Mutations at the interface of a nanobody with an archaeal RidA family protein

The site on this RidA family protein, from a Nitrososphaeria archaeon, poses a mixed chemical problem. It consists mostly of loops, where exposed backbone groups and charged side chains lie beside aromatic and aliphatic ones, so a binder must cover nonpolar surface without stranding polar groups. All structures and effects described here are predicted, and none rests on a binding measurement.

Target sequence: MVRFMTELRRHFSPSFGRRPYVSHATIVGDLVFVCGMGPNDLDADVEIQTEQTIMNIKTILEEVGSSLSKVAKVVVYLKDVSDYERMNNVYSKYFTDNPPARTCVQSTSPLHYLGQRVEMDVIAVIDRGSREKEVKHI

Starting nanobody sequence: DVQLQESGGGLVQAGGSLRLSCAASGSSIIDYTVGWWRQAPGKEREFVARIGGFGRINLADSVKGRFTISIDSAENTLALQMNRLKPEDTAVYYCFARRKGDYWGQGTQVTVSS

A model of the two together, with the target as the first chain:
């Protein structure tokens, strides 16, 4: 009898500061869940903040064997919904063909940090390469 | 609110090393984006390094490969390890933290002699 156990793995990125109560990503089977990510420069306009946010997510995805092209779901959090079109102008450069499902919402107060205009989380599939194929013997 | 106190500044010869520390009180430093800025005489305050929050760990180009930034969550401190120091690193170094507001330390003098 073979028992399947879905392993929950936790990833802490060397590229970002660590908090004890948040993993940068978790992996369950072929799915990767990336924590809420934001920009590097909290004083930049929303275009730069959006790009930095997406690039930070990209870094985490690649560390665990995924990529932006393997993102299945994005949630976008905006400080102010009036930034929607400006955020989209940048977002669409990175999520073009075969785009992920998306939800976009407005937050009612500063997200986590003064000056932060955008935050995103994603669910992606992991690119684990070929699984070792079952060897058949004659 | 968080209160920040720098220490570890001083006089060091070029090529030497120094470790700055920033003790945080009133709040946990891990809940902030934190960093180091410096101001040389007659110059504007400039970015040195940043860690924490969602942002990538980032250092100014002038210090990459020489400086390392880190958080010690158990001691509630931010550190800046400065190696291969140059006279142009001479400045007052300020600890900085941001969450719902901006918080600065009082600064610590670093002097690098030839």
């Amino acid at each position: 009898m073979v028992r399947f156990m879905t392993e929950l793995r936790r990833h802490f990125s060397p590229s970002f500061g660590r908090r004890p109560y948040v993993s940068h990503a978790t992996i369950v089977g072929d799915l990767v869940f990336v924590c809420g990510m934001g920009p590097n420069d909290l004083d930049a306009d929303v275009e730069i903040q959006t790009e930095q946010t997406i690039m930070n997510i990209k870094t985490i995805l690649e560390e665990v064997g995924s990529s932006l092209s393997k993102v299945a779901k994005v949630v976008v959090y905006l400080k102010d919904v009036s930034d929607y079109e400006r955020m989209n102008n940048v977002y669409s450069k990175y999520f073009t063909d075969n785009p992920p499902a998306r939800t976009c919402v407005q937050s009612t107060s500063p997200l986590h940090y003064l000056g932060q205009r955008v935050e995103m989380d994603v669910i992606a599939v992991i690119d684990r390469g070929s699984r070792e194929k079952e060897v058949k013997h004659i | 609110d968080v209160q920040l106190q720098e220490s570890g500044g001083g006089l060091v010869q070029a090529g030497g090393s120094l470790r700055l520390s920033c003790a945080a009180s009133g709040s946990s430093i891990i809940d902030y984006t934190v960093g180091w800025w410096r101001q040389a005489p007659g110059k504007e305050r400039e970015f040195v390094a940043r860690i924490g929050g969602f942002g990538r760990i980032n250092l100014a180009d002038s210090v990459k490969g020489r400086f390392t930034i880190s958080i010690d969550s158990a001691e509630n401190t931010l550190a800046l390890q400065m190696n291969r120091l140059k006279p142009e690193d001479t400045a007052v170094y300020y600890c900085f933290a941001r969450r719902k507001g901006d918080y600065w330390g009082q600064g610590t003098q670093v002097t690098v002699s030839s």

Numbering is sequential along each chain and follows no antibody scheme. Mutations always refer to the binder, and each round is compared with the parent sequence, the best design up to that point. Initially, binder CDR2 sets Phe54 against target Gly36 to Gly38, His112, Tyr113, Gln116 and Glu119, while CDR3 supplies a salt bridge from Arg98 to target Asp43.

Round 1. If R50G and I57F are engineered into CDR2, the target is predicted to find the binder a much looser partner. In the parent, Arg50 hydrogen-bonds to the backbone of target Asn40, while Ile57 pairs backbones with target Ser15 and rests against target Phe16. Glycine cannot supply that side-chain bond, and phenylalanine may crowd the loop, but the variant cannot be placed reliably.

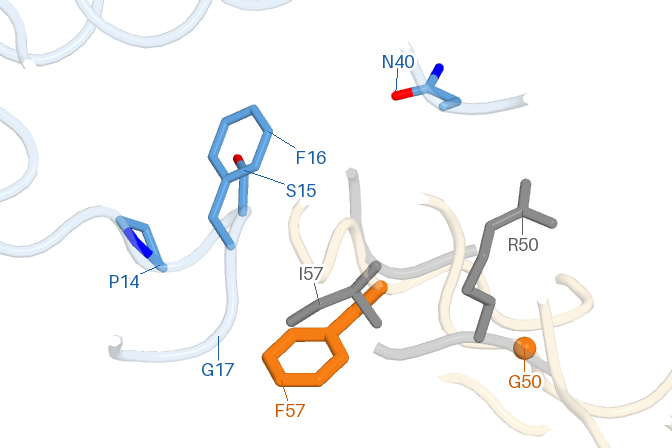
R50G and I57F near target Ser15, Phe16 and Asn40, with old side chains gray, new ones orange and target residues blue. In every panel, a dashed line is a polar contact in that particular model; the discussion ignores those that don't recur across predictions.

Round 2. With Y32I in CDR1 and K100N in CDR3, the modelled hold on the target is far looser. Binder Tyr32 only grazes target Tyr113, whereas Lys100 donates hydrogen bonds to the backbone of target Pro110 and Leu111. Asparagine may be too short for this, although no dependable pose emerges to confirm it.

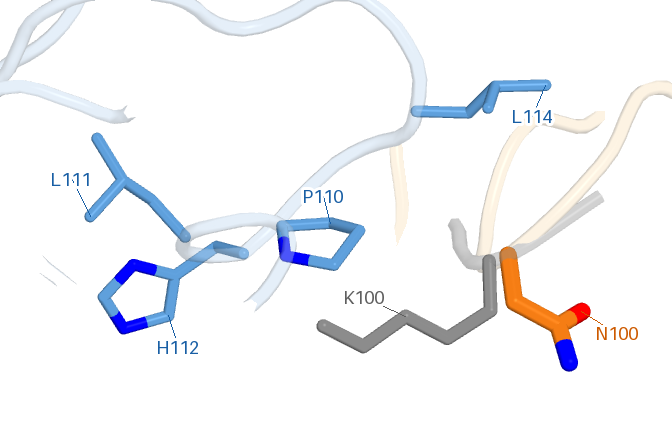
K100N, laid onto the parent's pose, near target Pro110, Leu111, His112 and Leu114.

Round 3. The predicted affinity of the variant with D31N, G55L and R99F, one in each CDR, comes out ahead. The pose shifts, and binder residue 31 trades a hydrogen bond to target Tyr21 for packing against target Leu114. Leu55 lies against target Gly17 and pairs backbones with it, where glycine made only glancing contacts. Phe99 gives up arginine's contact with target Tyr113 and backbone bond to Leu114, and covers target Leu42, Asp43, Leu114 and Gly115.

Binder Gly53 and Lys100 gain backbone bonds to target Asn40 and Asp43, respectively, while Arg98 loses its salt bridge. Nonpolar burial and backbone pairing plausibly outweigh that loss, though no single mutation can be credited. All three enter the parent sequence.

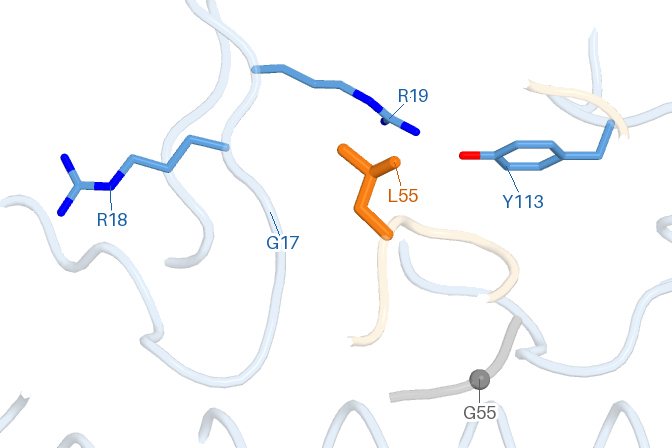
G55L near target Gly17, Arg18, Arg19 and Tyr113, with the old binder laid onto the new pose.

Round 4. Judged against the new parent, L55W and F99S confer greatly diminished predicted binding. Trp55 keeps the backbone bond to target Gly17 but packs against target Pro39, Asn40, Leu42 and Tyr113. Ser99 bonds to the backbone of target Leu114 yet leaves the nonpolar patch uncovered. The pose shifts and binder Gly53 loses its pairing with target Asn40, suggesting that the new contacts displace more useful ones.

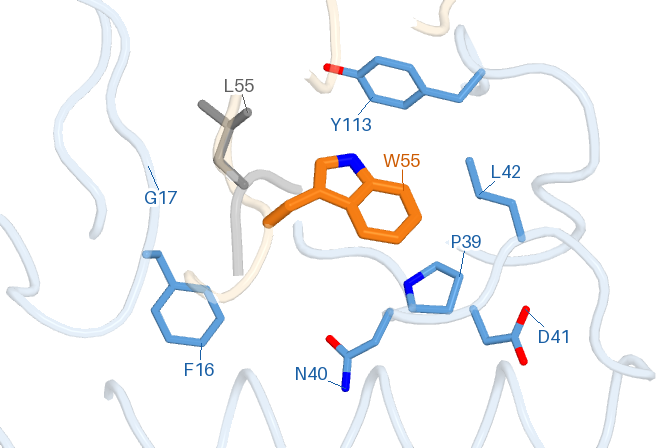
L55W among target Gly17, Pro39, Asn40, Leu42 and Tyr113.

Round 5. If CDR2 receives G52S, F54V and L55F, the target is expected to find it a looser partner. Ser52 adds packing and a hydrogen bond at target Asn40, and Phe55 keeps the Gly17 contacts while reaching target Arg19. Val54, however, touches target Phe16, Met37 and Gly38 and loses Pro39, Tyr113, Gln116 and Glu119. It probably underfills the space the ring occupied.

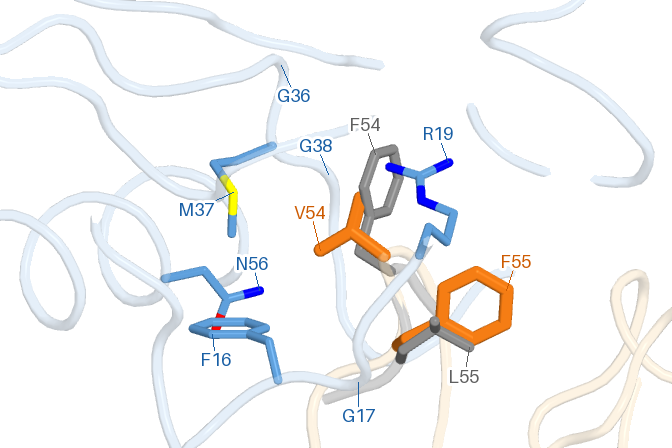
F54V and L55F near target Phe16, Gly17, Arg19, Met37 and Gly38.

Round 6. The computed hold of the F54M, F99Y variant is much looser than the parent's, and its placement is uncertain. Methionine lacks the flat face that binder Phe54 presents around target Gly38, and Tyr99 adds a hydroxyl to a ring that lay against target Leu42 and Leu114. Either could be responsible.

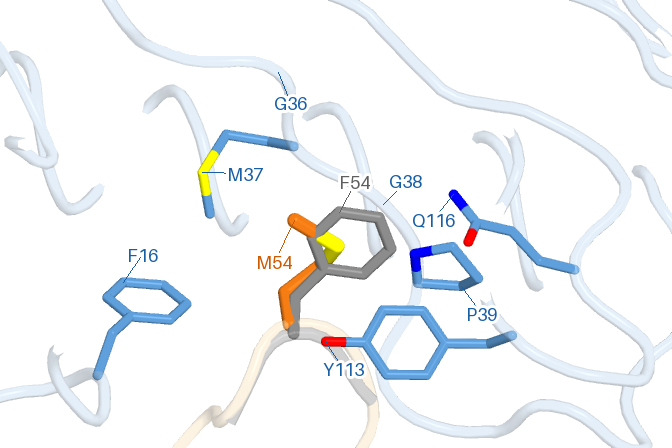
F54M near target Met37, Gly38, Pro39, Tyr113 and Gln116.

Round 7. With G52S and N58D in CDR2, predicted affinity comes out ahead. Ser52 rests against target Asn40, which glycine hardly reached, and binder Gly53 gains a further hydrogen bond to that residue. Binder position 58 makes no steady contact before or after. A snugger fit around target Asn40 is a plausible cause, which would also point to the other mutations for the loss in round 5. Both changes join the parent sequence.

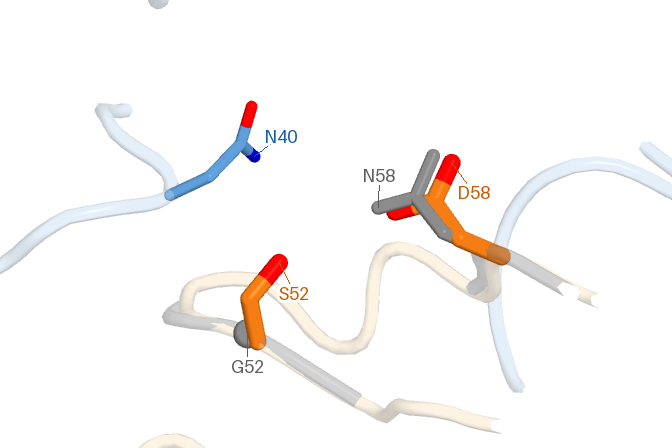
G52S and N58D, shown with target Asn40.

Round 8. Together, I30T, F54S and R56T confer sharply diminished binding in the prediction. Binder Ile30 only brushes target Tyr113, but Phe54 is extensively packed and Arg56 lies along target Phe16 and Asn40. Shortening both CDR2 side chains probably removes much of the interface, though no reliable complex is obtained.

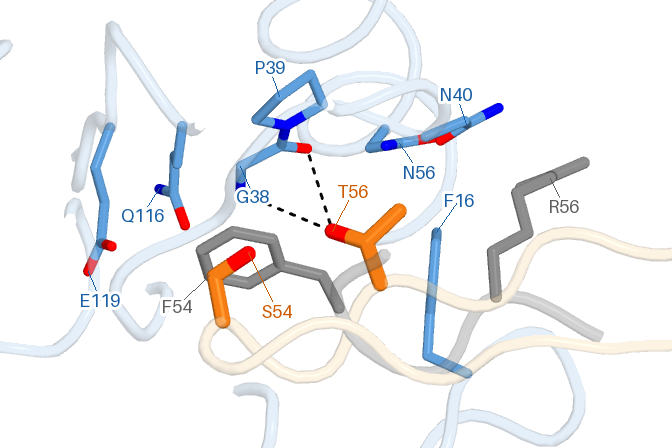
F54S and R56T near target Phe16, Gly38, Asn40, Gln116 and Glu119.

Round 9. If F54W and L55V are introduced, the target is predicted to find a far looser partner, with no well-defined pose. Tryptophan may be too large for the space binder Phe54 fills, so aromatic character alone may not suffice. Valine branches close to the backbone and could disturb the fit of binder Leu55 against target Gly17 and Arg19.

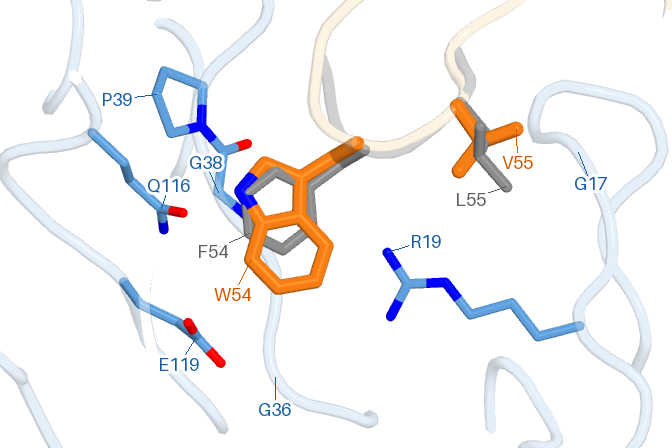
F54W and L55V near target Gly17, Arg19, Gly38, Gln116 and Glu119.

Round 10. Judged against the parent, the N31Y, S52A variant's modelled hold is much looser. Tyr31 still meets target Leu114, Ala52 still meets target Asn40, and binder Ile57 gains contact with target Phe16. These contacts do not explain the loss.

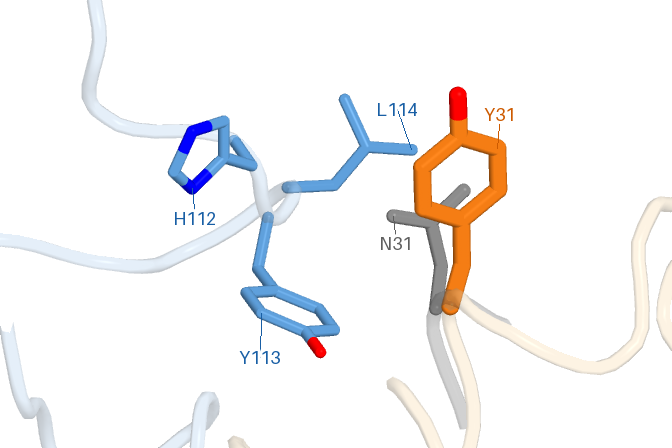
N31Y beside target His112, Tyr113 and Leu114.

Round 11. The expected affinity of the G53Q, F99T variant comes out far behind, and its binding mode is unresolved. Binder Gly53 bonds to target Asn40 through its backbone, an approach that a side chain could obstruct. Threonine also offers much less surface than Phe99 to target Leu42 and Leu114.

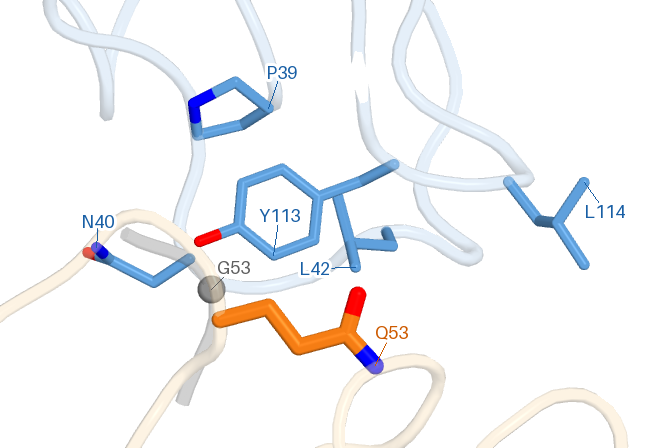
G53Q, laid onto the parent's pose, near target Pro39, Asn40, Leu42 and Tyr113.

Round 12. In CDR1, I30L and N31L confer diminished predicted binding. Leu30, like isoleucine, merely skims target Tyr113. Leu31 touches target Leu42 and Leu114 only lightly, whereas asparagine sat against Leu114, so added hydrophobicity apparently brings no closer fit.

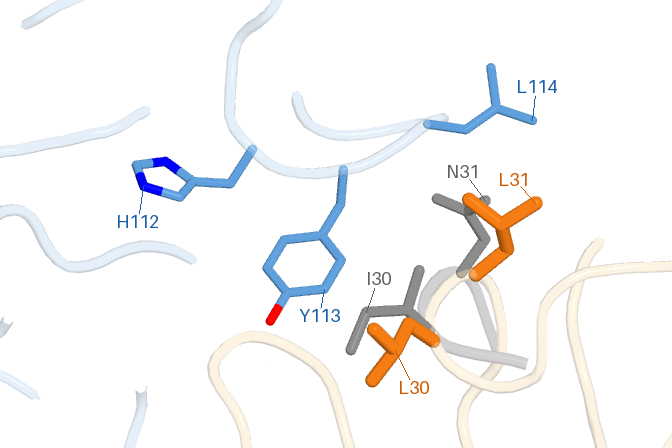
I30L and N31L beside target His112, Tyr113 and Leu114.

Round 13. If N31Y, S52T and K100H are built in, the target is expected to find the binder a much looser partner. Tyr31 retains contact with target Leu114, while Thr52 and His100 add hydrogen bonds to target Asn40 and Asp43, respectively. The contacts do not account for the result. N31Y is shared with round 10, making it a suspect, though it is never tested alone.

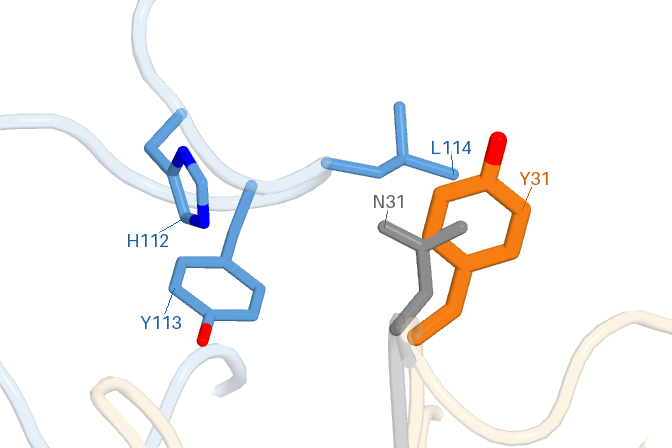
N31Y near target His112, Tyr113 and Leu114.

Round 14. With I30Y, I57T and F99N, the computed hold is far looser. Tyr30 remains marginal at target Tyr113, and Thr57 preserves the backbone pairing with target Ser15. The clearest change is at Asn99, which scarcely reaches target Asp43 and Leu114 and loses Leu42 and Gly115, again suggesting that this patch rewards a nonpolar ring.

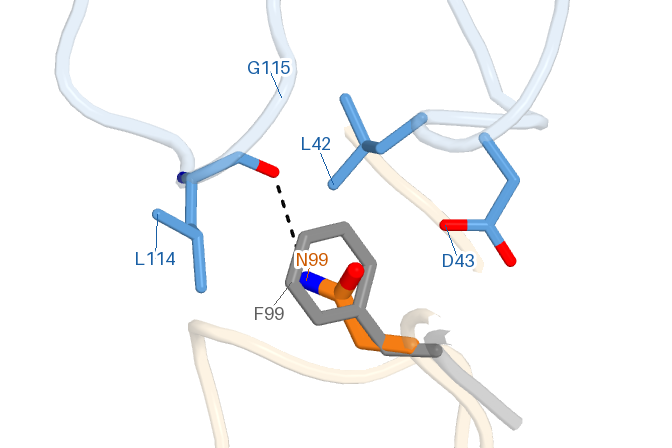
F99N near target Leu42, Asp43, Leu114 and Gly115.

Round 15. The predicted affinity of the CDR1 variant I29L, I30N comes out ahead. As before, binder residue 29 has no steady contact and residue 30 only grazes target Tyr113. Binder Asn31 now packs against target Tyr113, while Phe99 loses target Gly115. The benefit may be indirect, through the shape of CDR1. Both mutations are kept.

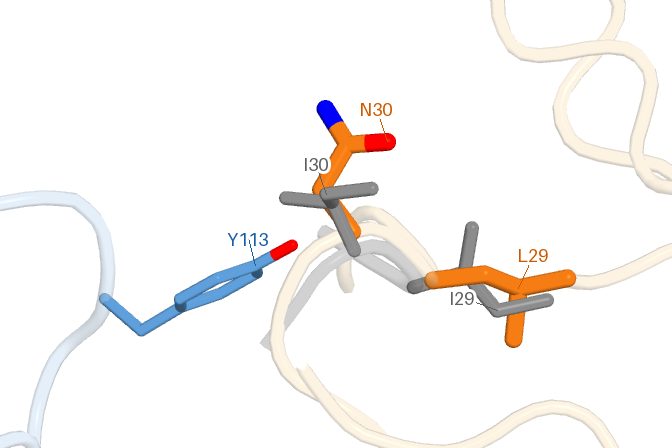
I29L and I30N, shown with target Tyr113.

The best design overall carries I29L, I30N, D31N, G52S, G55L, N58D and R99F. Its interface is modelled with confidence, and it is predicted to bind far better than the starting nanobody.

Final sequence: DVQLQESGGGLVQAGGSLRLSCAASGSSLNNYTVGWWRQAPGKEREFVARISGFLRIDLADSVKGRFTISIDSAENTLALQMNRLKPEDTAVYYCFARFKGDYWGQGTQVTVSS

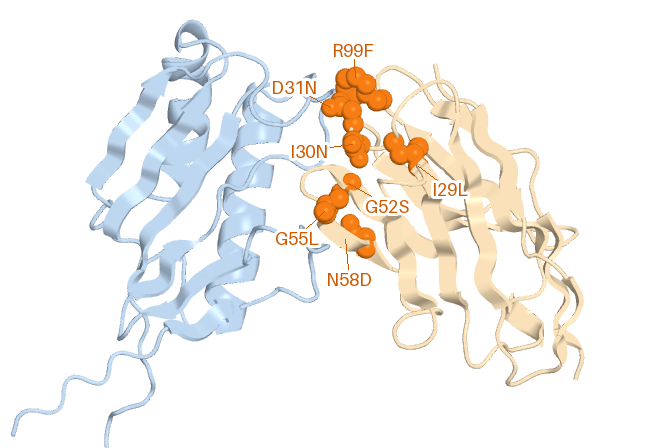
The final complex, with the target pale blue, the binder pale orange and side chains that differ from the start as orange spheres.

The predictions favor an interface built on two binder phenylalanines. Phe54 fits between target Met37 to Pro39 and His112, Tyr113, Gln116 and Glu119, while Phe99 covers target Leu42, Asp43 and Leu114. Around them, they favor backbone hydrogen bonds from binder Gly53, Leu55, Ile57 and Lys100 to target Asn40, Gly17, Ser15 and Asp43, respectively. The preferred supporting side chains are a small serine at binder position 52, a medium-sized leucine at 55, a long arginine at 56 reaching target Phe16, Asn40 and Asn56, and a compact polar asparagine at 31 beside target Tyr113 and Leu114.

The predictions disfavor replacing either phenylalanine, even with another aromatic residue, adding a side chain at binder position 53, or putting tyrosine or leucine at 31. Extra hydrogen bonds do not by themselves ensure a predicted gain. Because every round combines mutations, these preferences for individual positions remain inferences.